User: The target is 7,8-dihydroneopterin aldolase from Kaistia: MTDRIFINDLRFFGFHGVLPEEAVLGQRFRVDITAELDLAEAGRTDDLTKTVHYGEMAVLIEEIGRTHRYKLIEALAEAIAKAVFETYPPVERLTVRVTKPEAPVPLATGVISIEIERERPRD

The starting design is an 86-residue minibinder: MSEKERKLVELLKRIEMSDVRSLVELLKSIEPAKSLEEMQRKVPEYPDANRYFIWTLKELRKLNIKLDPREIRRVAEEVVEEARRQ

The predicted pose of the binder on its target:
């Protein structure tokens, strides 16, 4: 049995991308994450110390997205996962989806996303 | 019309006219900007148009064409106006 925290539809303006124009002008990004951890004790005891501060987690993710610069959104997703595992020891598994809603392609429709799934590193 | 501008017309015709109009609005908004930072602050207000701005600049770079945003706006306005007359 695996309990989950969802932080969805985190939006920020960032400068990730392989094109020099993306680095200068920027674009909107969306991040969705699912963090897996045991929430049973927090729920039974109403004890803040038995869960993670998901509001702070959302701010951390947004700050990484807004302030870091990567060529690949895969690298952004990896950086988010690393930061979450380092900051929130109870999190055992994380799914990170990064979306470029307005990717600079001349297509009438279509939204580009990548998603990674990572387990907490051992040791 | 210069050869550079003629090539830009061809690029802009690959985009829906409503999107070219949106690009015009973005370019009008950033035209008064006195610095890159001021321009960058305005761009997030037009995220849909900005995708076409980035795409256009990228295509012009591939063609080794230099046109500043004011020149791009003027050409885009002409494309929109020509389409309206037809």
């Amino acid at each position: 049995m695996t309990d989950r925290i969802f932080i969805n539809d985190l939006r920020f303006f960032g400068f990730h991308g392989v094109l020099p124009e993306e680095a200068v002008l920027g674009q909107r990004f969306r991040v969705d994450i699912t963090a897996e951890l045991d929430l049973a004790e927090a729920g039974r005891t109403d004890d803040l110390t038995k869960t993670v501060h998901y509001g702070e987690m959302a701010v951390l993710i947004e700050e990484i997205g807004r302030t870091h610069r990567y060529k690949l959104i895969e690298a952004l997703a990896e950086a988010i996962a690393k930061a979450v595992f380092e900051t929130y020891p109870p999190v055992e598994r994380l799914t990170v989806r990064v979306t470029k809603p307005e990717a600079p392609v001349p297509l009438a429709t279509g939204v580009i996303s990548i998603e990674i799934e990572r387990e907490r590193p051992r040791d | 019309m210069s050869e550079k501008e003629r090539k830009l017309v061809e690029l802009l015709k690959r985009i829906e006219m409503s999107d070219v109009r949106s690009l015009v609005e973005l370019l009008k908004s950033i035209e008064p900007a006195k610095s890159l930072e001021e321009m960058q602050r305005k761009v997030p207000e037009y995220p849909d148009a900005n995708r076409y701005f980035i795409w256009t600049l990228k295509e012009l770079r591939k063609l080794n064409i230099k046109l500043d945003p004011r020149e791009i706006r003027r050409v885009a306005e002409e494309v929109v106006e020509e389409a309206r007359r037809q």

How does it sit on the target?

Expert: Every structure and binding outcome here is computed rather than measured. Binder helix 4 makes most of the contacts. Its Phe53, Ile54, Leu57 and Arg61 lie against the target helix spanning Pro20 to Leu25, while its Arg51 and Trp55 meet the target loop around Pro104. From binder helix 3, Gln40 and Pro44 reach target Val24 and Phe13. This design is our first reference, meaning the best so far.

User: Suppose Ile54→Leu is introduced into the binder. What happens to binding?

Expert: It probably weakens. Ile54 nestles among target Glu21, Glu22, Leu25 and Pro104. Leucine trades Glu22 and Pro104 for target Gln27, suggesting that isoleucine's branching better spans helix and loop.

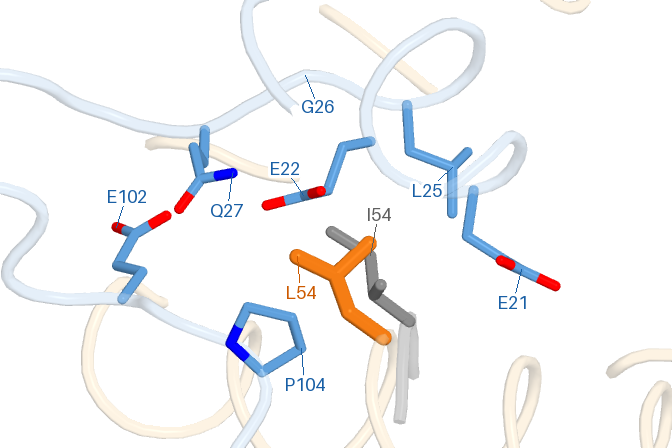
Ile54→Leu, old side chain gray and new orange, with target residues including Glu22, Gln27 and Pro104 in blue. Dashes in these pictures mark polar contacts in a single prediction; the text follows the consensus of the predictions, so the two can differ.

User: Does Leu57→Phe raise binding?

Expert: No, predicted binding falls sharply. Leu57 rests against target Glu21, and with phenylalanine the binder cannot be placed reliably. The ring may be too bulky here.

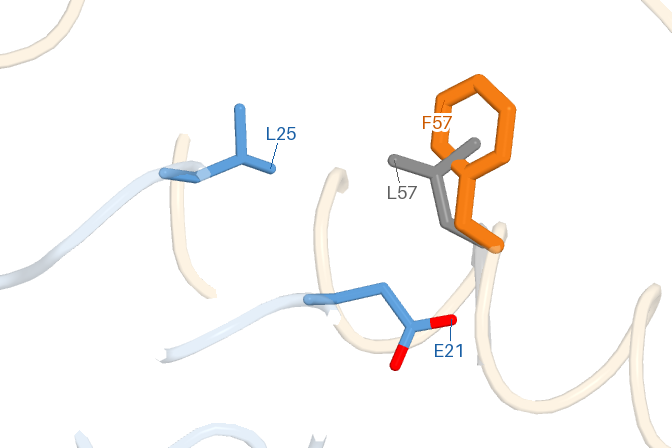
Leu57→Phe beside target Glu21 and Leu25.

User: How does Asp48→Tyr with Asn50→Phe stack up against the reference?

Expert: Far behind in predicted binding. On helix 4, Asp48 sits near the like-charged target Glu102, and Asn50 hydrogen-bonds to the target's Gly26 backbone. Phenylalanine cannot make that bond, but no dependable complex emerges, and neither substitution can be blamed alone.

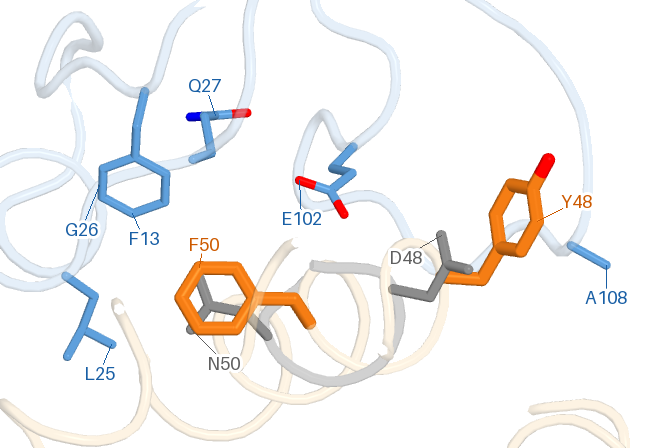
Asp48→Tyr and Asn50→Phe with target Gly26, Glu102 and Ala108.

User: What if Arg61→Lys is introduced?

Expert: Binding likely weakens greatly. Arg61 touches target Pro20 and forms a salt bridge with target Glu21. Lysine keeps the charge, yet the binder's placement becomes uncertain, so arginine's reach and broad guanidinium group may matter.

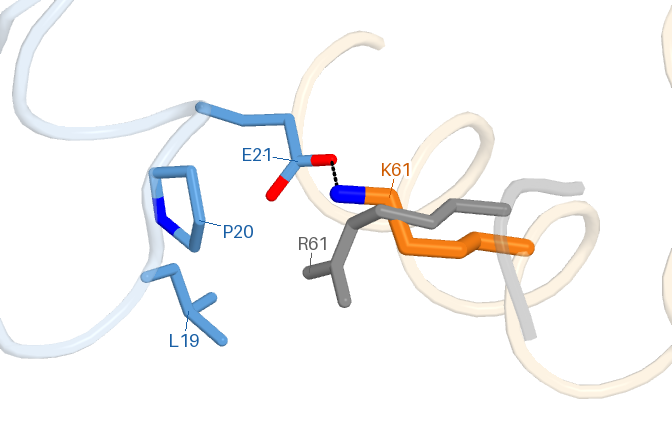
Arg61→Lys near target Leu19, Pro20 and Glu21.

User: Say whether Gln40→Met with Asn50→Tyr raises binding.

Expert: It is predicted to lower it greatly. The original amides hydrogen-bond to the target backbone at Val24 and Gly26. Losing them could explain why this design finds no convincing fit, though their effects cannot be separated.

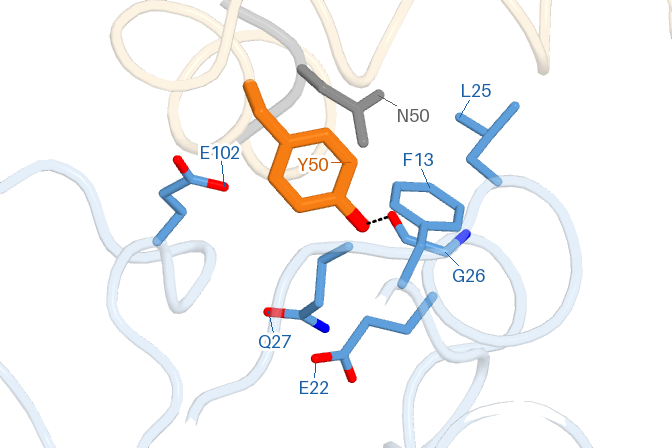
Asn50→Tyr with target Leu25, Gly26 and Gln27.

User: How does Ile54→His compare with the reference?

Expert: Behind it on computed binding. Histidine adds hydrogen bonds to the target backbone at Glu21 and Gly26 but leaves target Pro104, and binder Trp55 loses target Pro106. The new bonds apparently do not repay the lost loop packing.

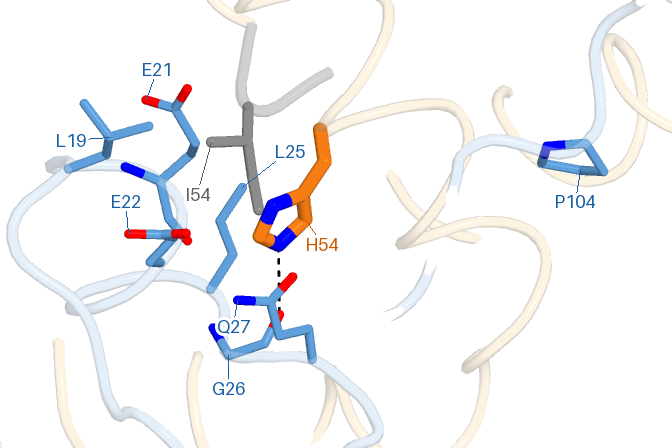
Ile54→His among target Glu21, Leu25, Gly26 and Pro104.

User: Suppose the binder carries Arg51→Lys. What happens?

Expert: Binding likely improves, and this design becomes the reference. Arginine touches target Glu102 and hydrogen-bonds to the target's Ala103 backbone. Lysine lies against both and bonds to the backbone of target Leu107 instead, while binder Tyr52 gains a bond to that of target Ala108. The slimmer side chain may fit this loop better.

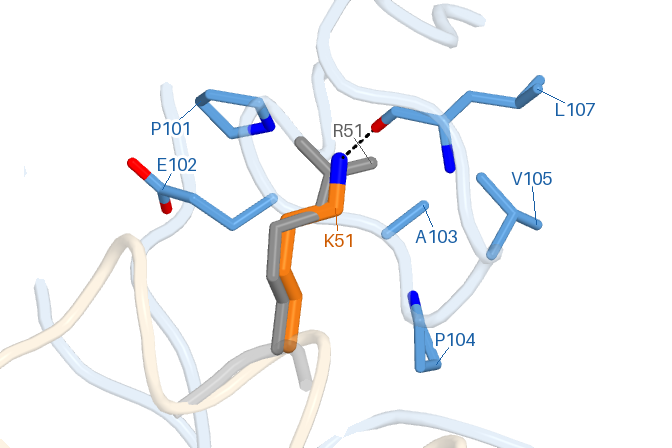
Arg51→Lys with target Glu102, Ala103 and Leu107.

User: Does Tyr52→Phe with Leu63→Gln raise binding?

Expert: No, modelled binding drops. On helix 4, Tyr52 rests on target Pro106 and hydrogen-bonds to the target backbone at Leu107 and Ala108, whereas phenylalanine only grazes target Val105. Binder position 63 has no lasting target contact in either form.

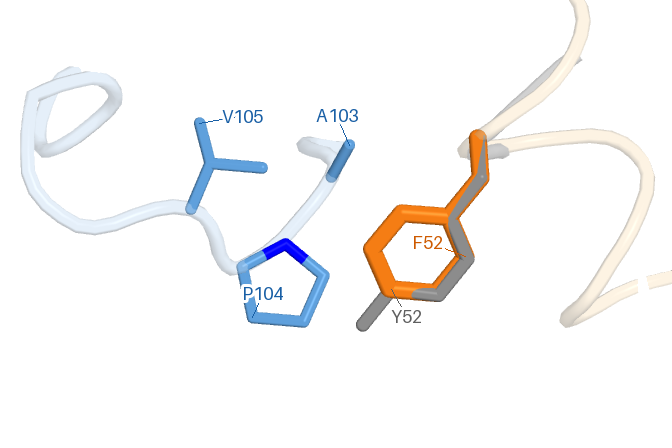
Tyr52→Phe near target Ala103, Pro104 and Val105, with the old binder overlaid on the new pose.

User: Where does Tyr52→Phe alone stand against the reference?

Expert: Also behind in predicted binding. The ring contacts target Pro106 and Leu107, but both backbone hydrogen bonds disappear, which points to the value of tyrosine's hydroxyl.

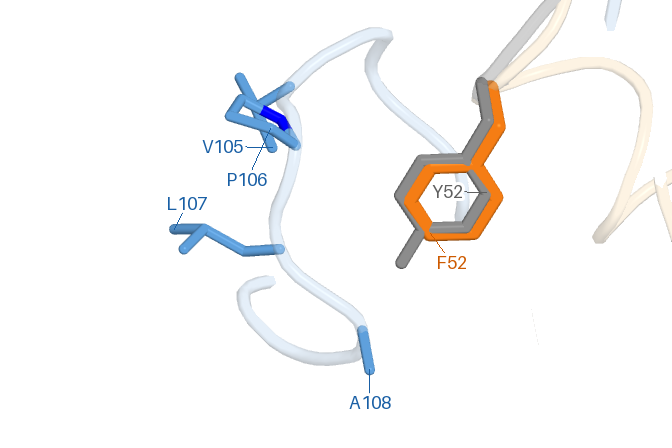
Tyr52→Phe beside target Pro106, Leu107 and Ala108.

User: What happens if Pro44→Ala is introduced?

Expert: Binding is expected to improve, so Ala44 joins Lys51 in the reference. Alanine keeps proline's contact with target Phe13, while binder Gln40 gains target Phe15 and binder Ile15 gains target Pro106. Removing a proline may let helix 3 settle more comfortably.

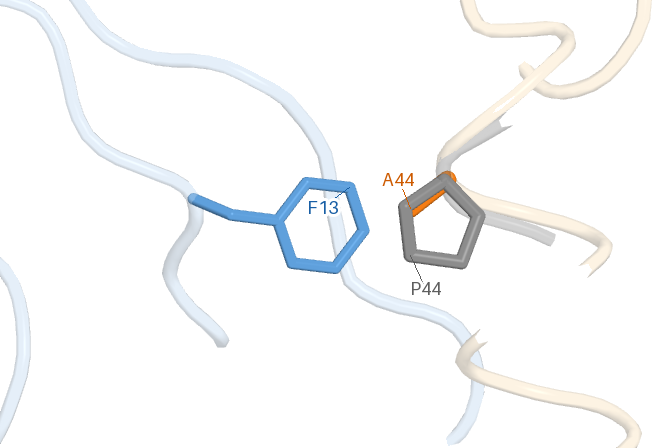
Pro44→Ala beside target Phe13.

User: Say whether Lys51→Glu raises binding.

Expert: It doesn't; predicted binding falls steeply. Glutamate gives up lysine's contacts with target Glu102, Ala103 and Leu107, instead touching target Pro104 and forming a salt bridge with target Arg28. Repulsion from Glu102 plausibly shifts the binder into a poorer arrangement.

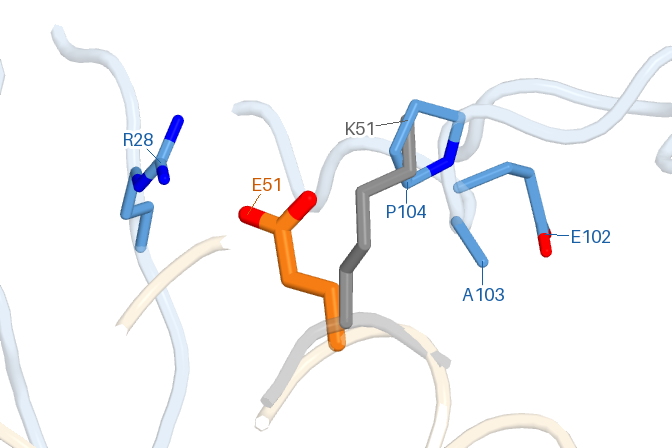
Lys51→Glu with target Arg28, Glu102 and Pro104, the old binder overlaid on the new pose.

User: How does Pro47→Ile with Tyr52→Leu stack up?

Expert: Far behind the reference on computed binding. Binder Pro47 lies against target Arg28 and Glu102, and Tyr52 holds the target loop. With both replaced, no trustworthy placement remains. Losing the hydroxyl probably contributes, but the share of position 47 is unknown.

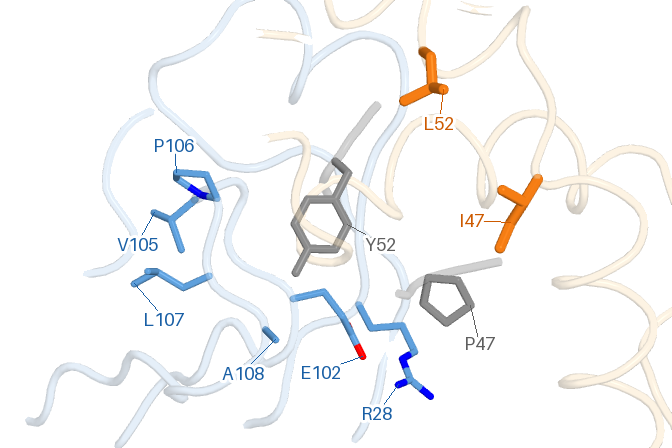
Pro47→Ile and Tyr52→Leu overlaid on the earlier design's pose, with target Arg28, Glu102 and Pro106.

User: Suppose Asn50→His is introduced. What follows?

Expert: Binding probably weakens a great deal. Histidine keeps the hydrogen bond to the target's Gly26 backbone and adds contact with target Leu25 and Gln27, so the contacts don't explain the loss.

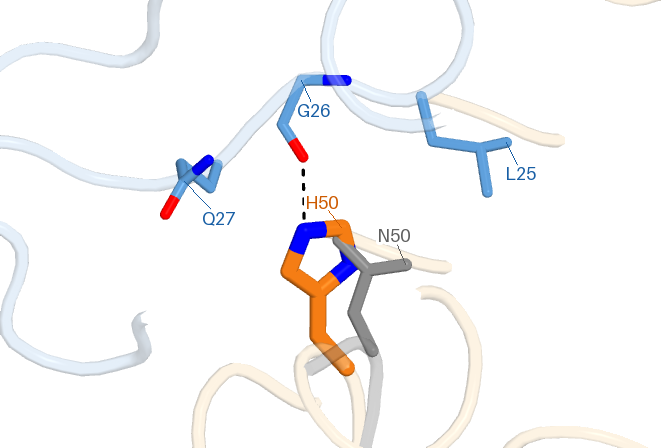
Asn50→His with target Leu25, Gly26 and Gln27.

User: Does Ile54→His raise binding in the current reference?

Expert: No, here the predicted loss is large. Histidine again bonds to the target backbone at Glu21 and Gly26 and loses target Pro104, while binder Ile15 and Pro47 also lose their contacts with that loop. The site seems to prefer isoleucine's nonpolar shape.

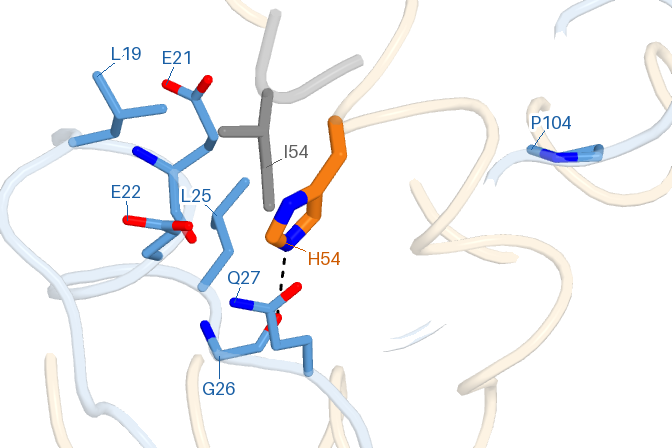
Ile54→His with target Glu21, Glu22, Gly26 and Pro104.

User: How does Asp48→Arg with Lys58→Ala compare with the reference?

Expert: Ahead in predicted binding, and both substitutions carry forward. Arg48 removes the like-charge pairing with target Glu102, lies against target Ala108 and hydrogen-bonds to its backbone. Binder Glu16 also reaches Ala108, although Tyr52 loses its bond there. Further along helix 4, Ala58 touches target Leu19 as lysine does. Charge relief is a plausible cause, but neither substitution is isolated.

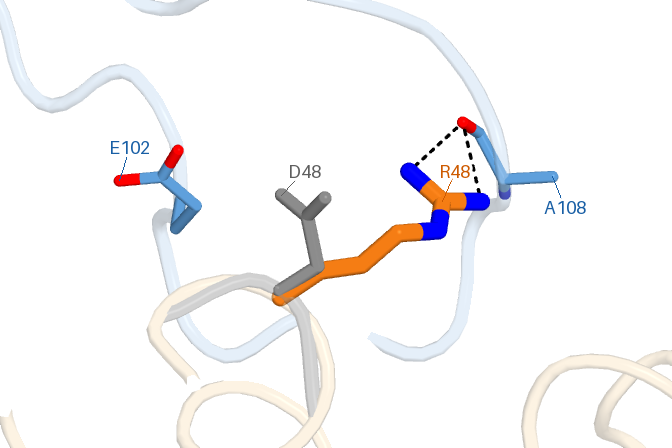
Asp48→Arg with target Glu102 and Ala108.

User: What if the binder takes Glu16→Tyr?

Expert: Binding likely weakens sharply. Glu16, in a binder loop, touches target Ala108, whereas tyrosine makes no consistent contact. Binder Gln40 and Arg48 also lose their bonds to the target backbone, suggesting that the disturbance spreads.

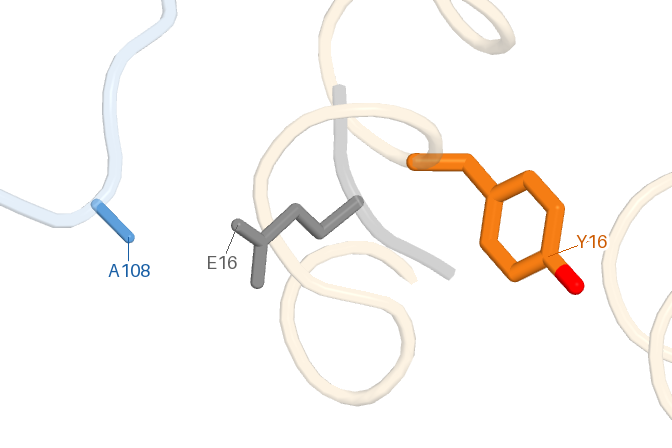
Glu16→Tyr near target Ala108.

User: Does Glu16→Leu raise binding?

Expert: No, it too greatly lowers modelled binding. Leucine loses target Ala108, and binder Gln40 shifts from target Phe15 and Val24 to Phe13. Both replacements hint that glutamate helps keep the binder aligned.

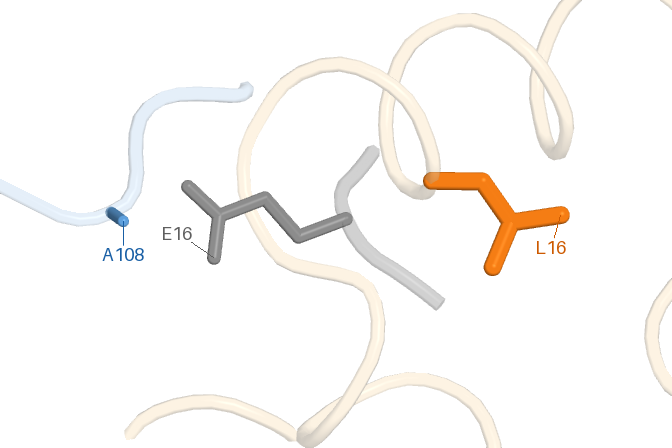
Glu16→Leu near target Ala108.

User: Where does Ala44→Leu with Ala58→His stand?

Expert: Behind the reference in predicted binding. The larger side chains touch the same target residues, Phe13 and Leu19, while binder Lys51 loses target Ala103. Added bulk at either site may nudge the binder out of place.

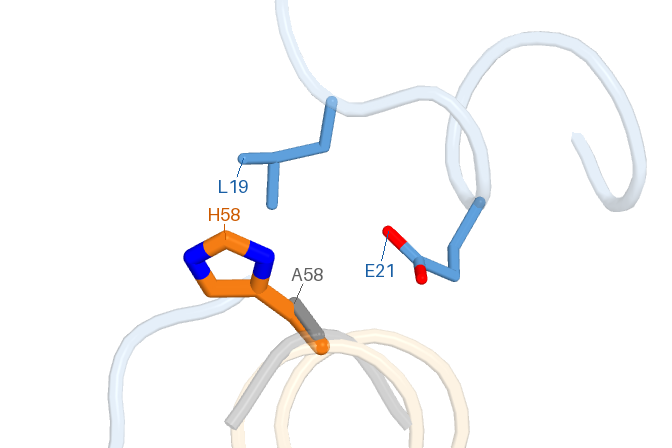
Ala58→His beside target Leu19 and Glu21.

User: Which design is best overall?

Expert: The one carrying Pro44→Ala, Asp48→Arg, Arg51→Lys and Lys58→Ala. It is predicted to bind far better than the start, with a confidently modelled interface. Its sequence is: MSEKERKLVELLKRIEMSDVRSLVELLKSIEPAKSLEEMQRKVAEYPRANKYFIWTLAELRKLNIKLDPREIRRVAEEVVEEARRQ

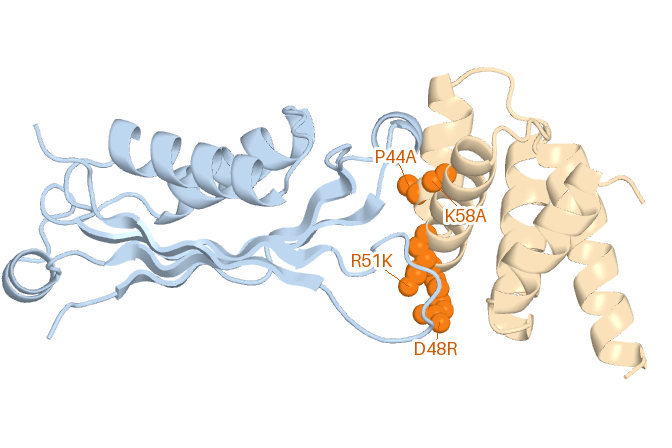
The final complex, target pale blue and binder pale orange, with side chains that differ from the start as orange spheres.

User: What does this target want from a binder?

Expert: The predictions favor a binder helix that spans two target features, the helix around Glu21 and the loop from Glu102 to Ala108. Against the target helix, they favor isoleucine at binder position 54, which also reaches the loop, leucine at 57 and a salt-bridging arginine at 61. Binder Asn50 and Gln40 supply hydrogen bonds to the nearby target backbone.

Along the target loop, they favor lysine at binder position 51, tyrosine with its hydroxyl at 52 and glutamate at 16. Alanine suits position 44, opposite target Phe13, while binder Arg48 and Ala58 are supported only as a pair.

They disfavor a negative charge at binder position 51, rings at 50, 54 or 57, and enlarging 44 and 58 together. Even conservative substitutions can lower predicted binding, and extra hydrogen bonds need not make up for lost packing against the target loop.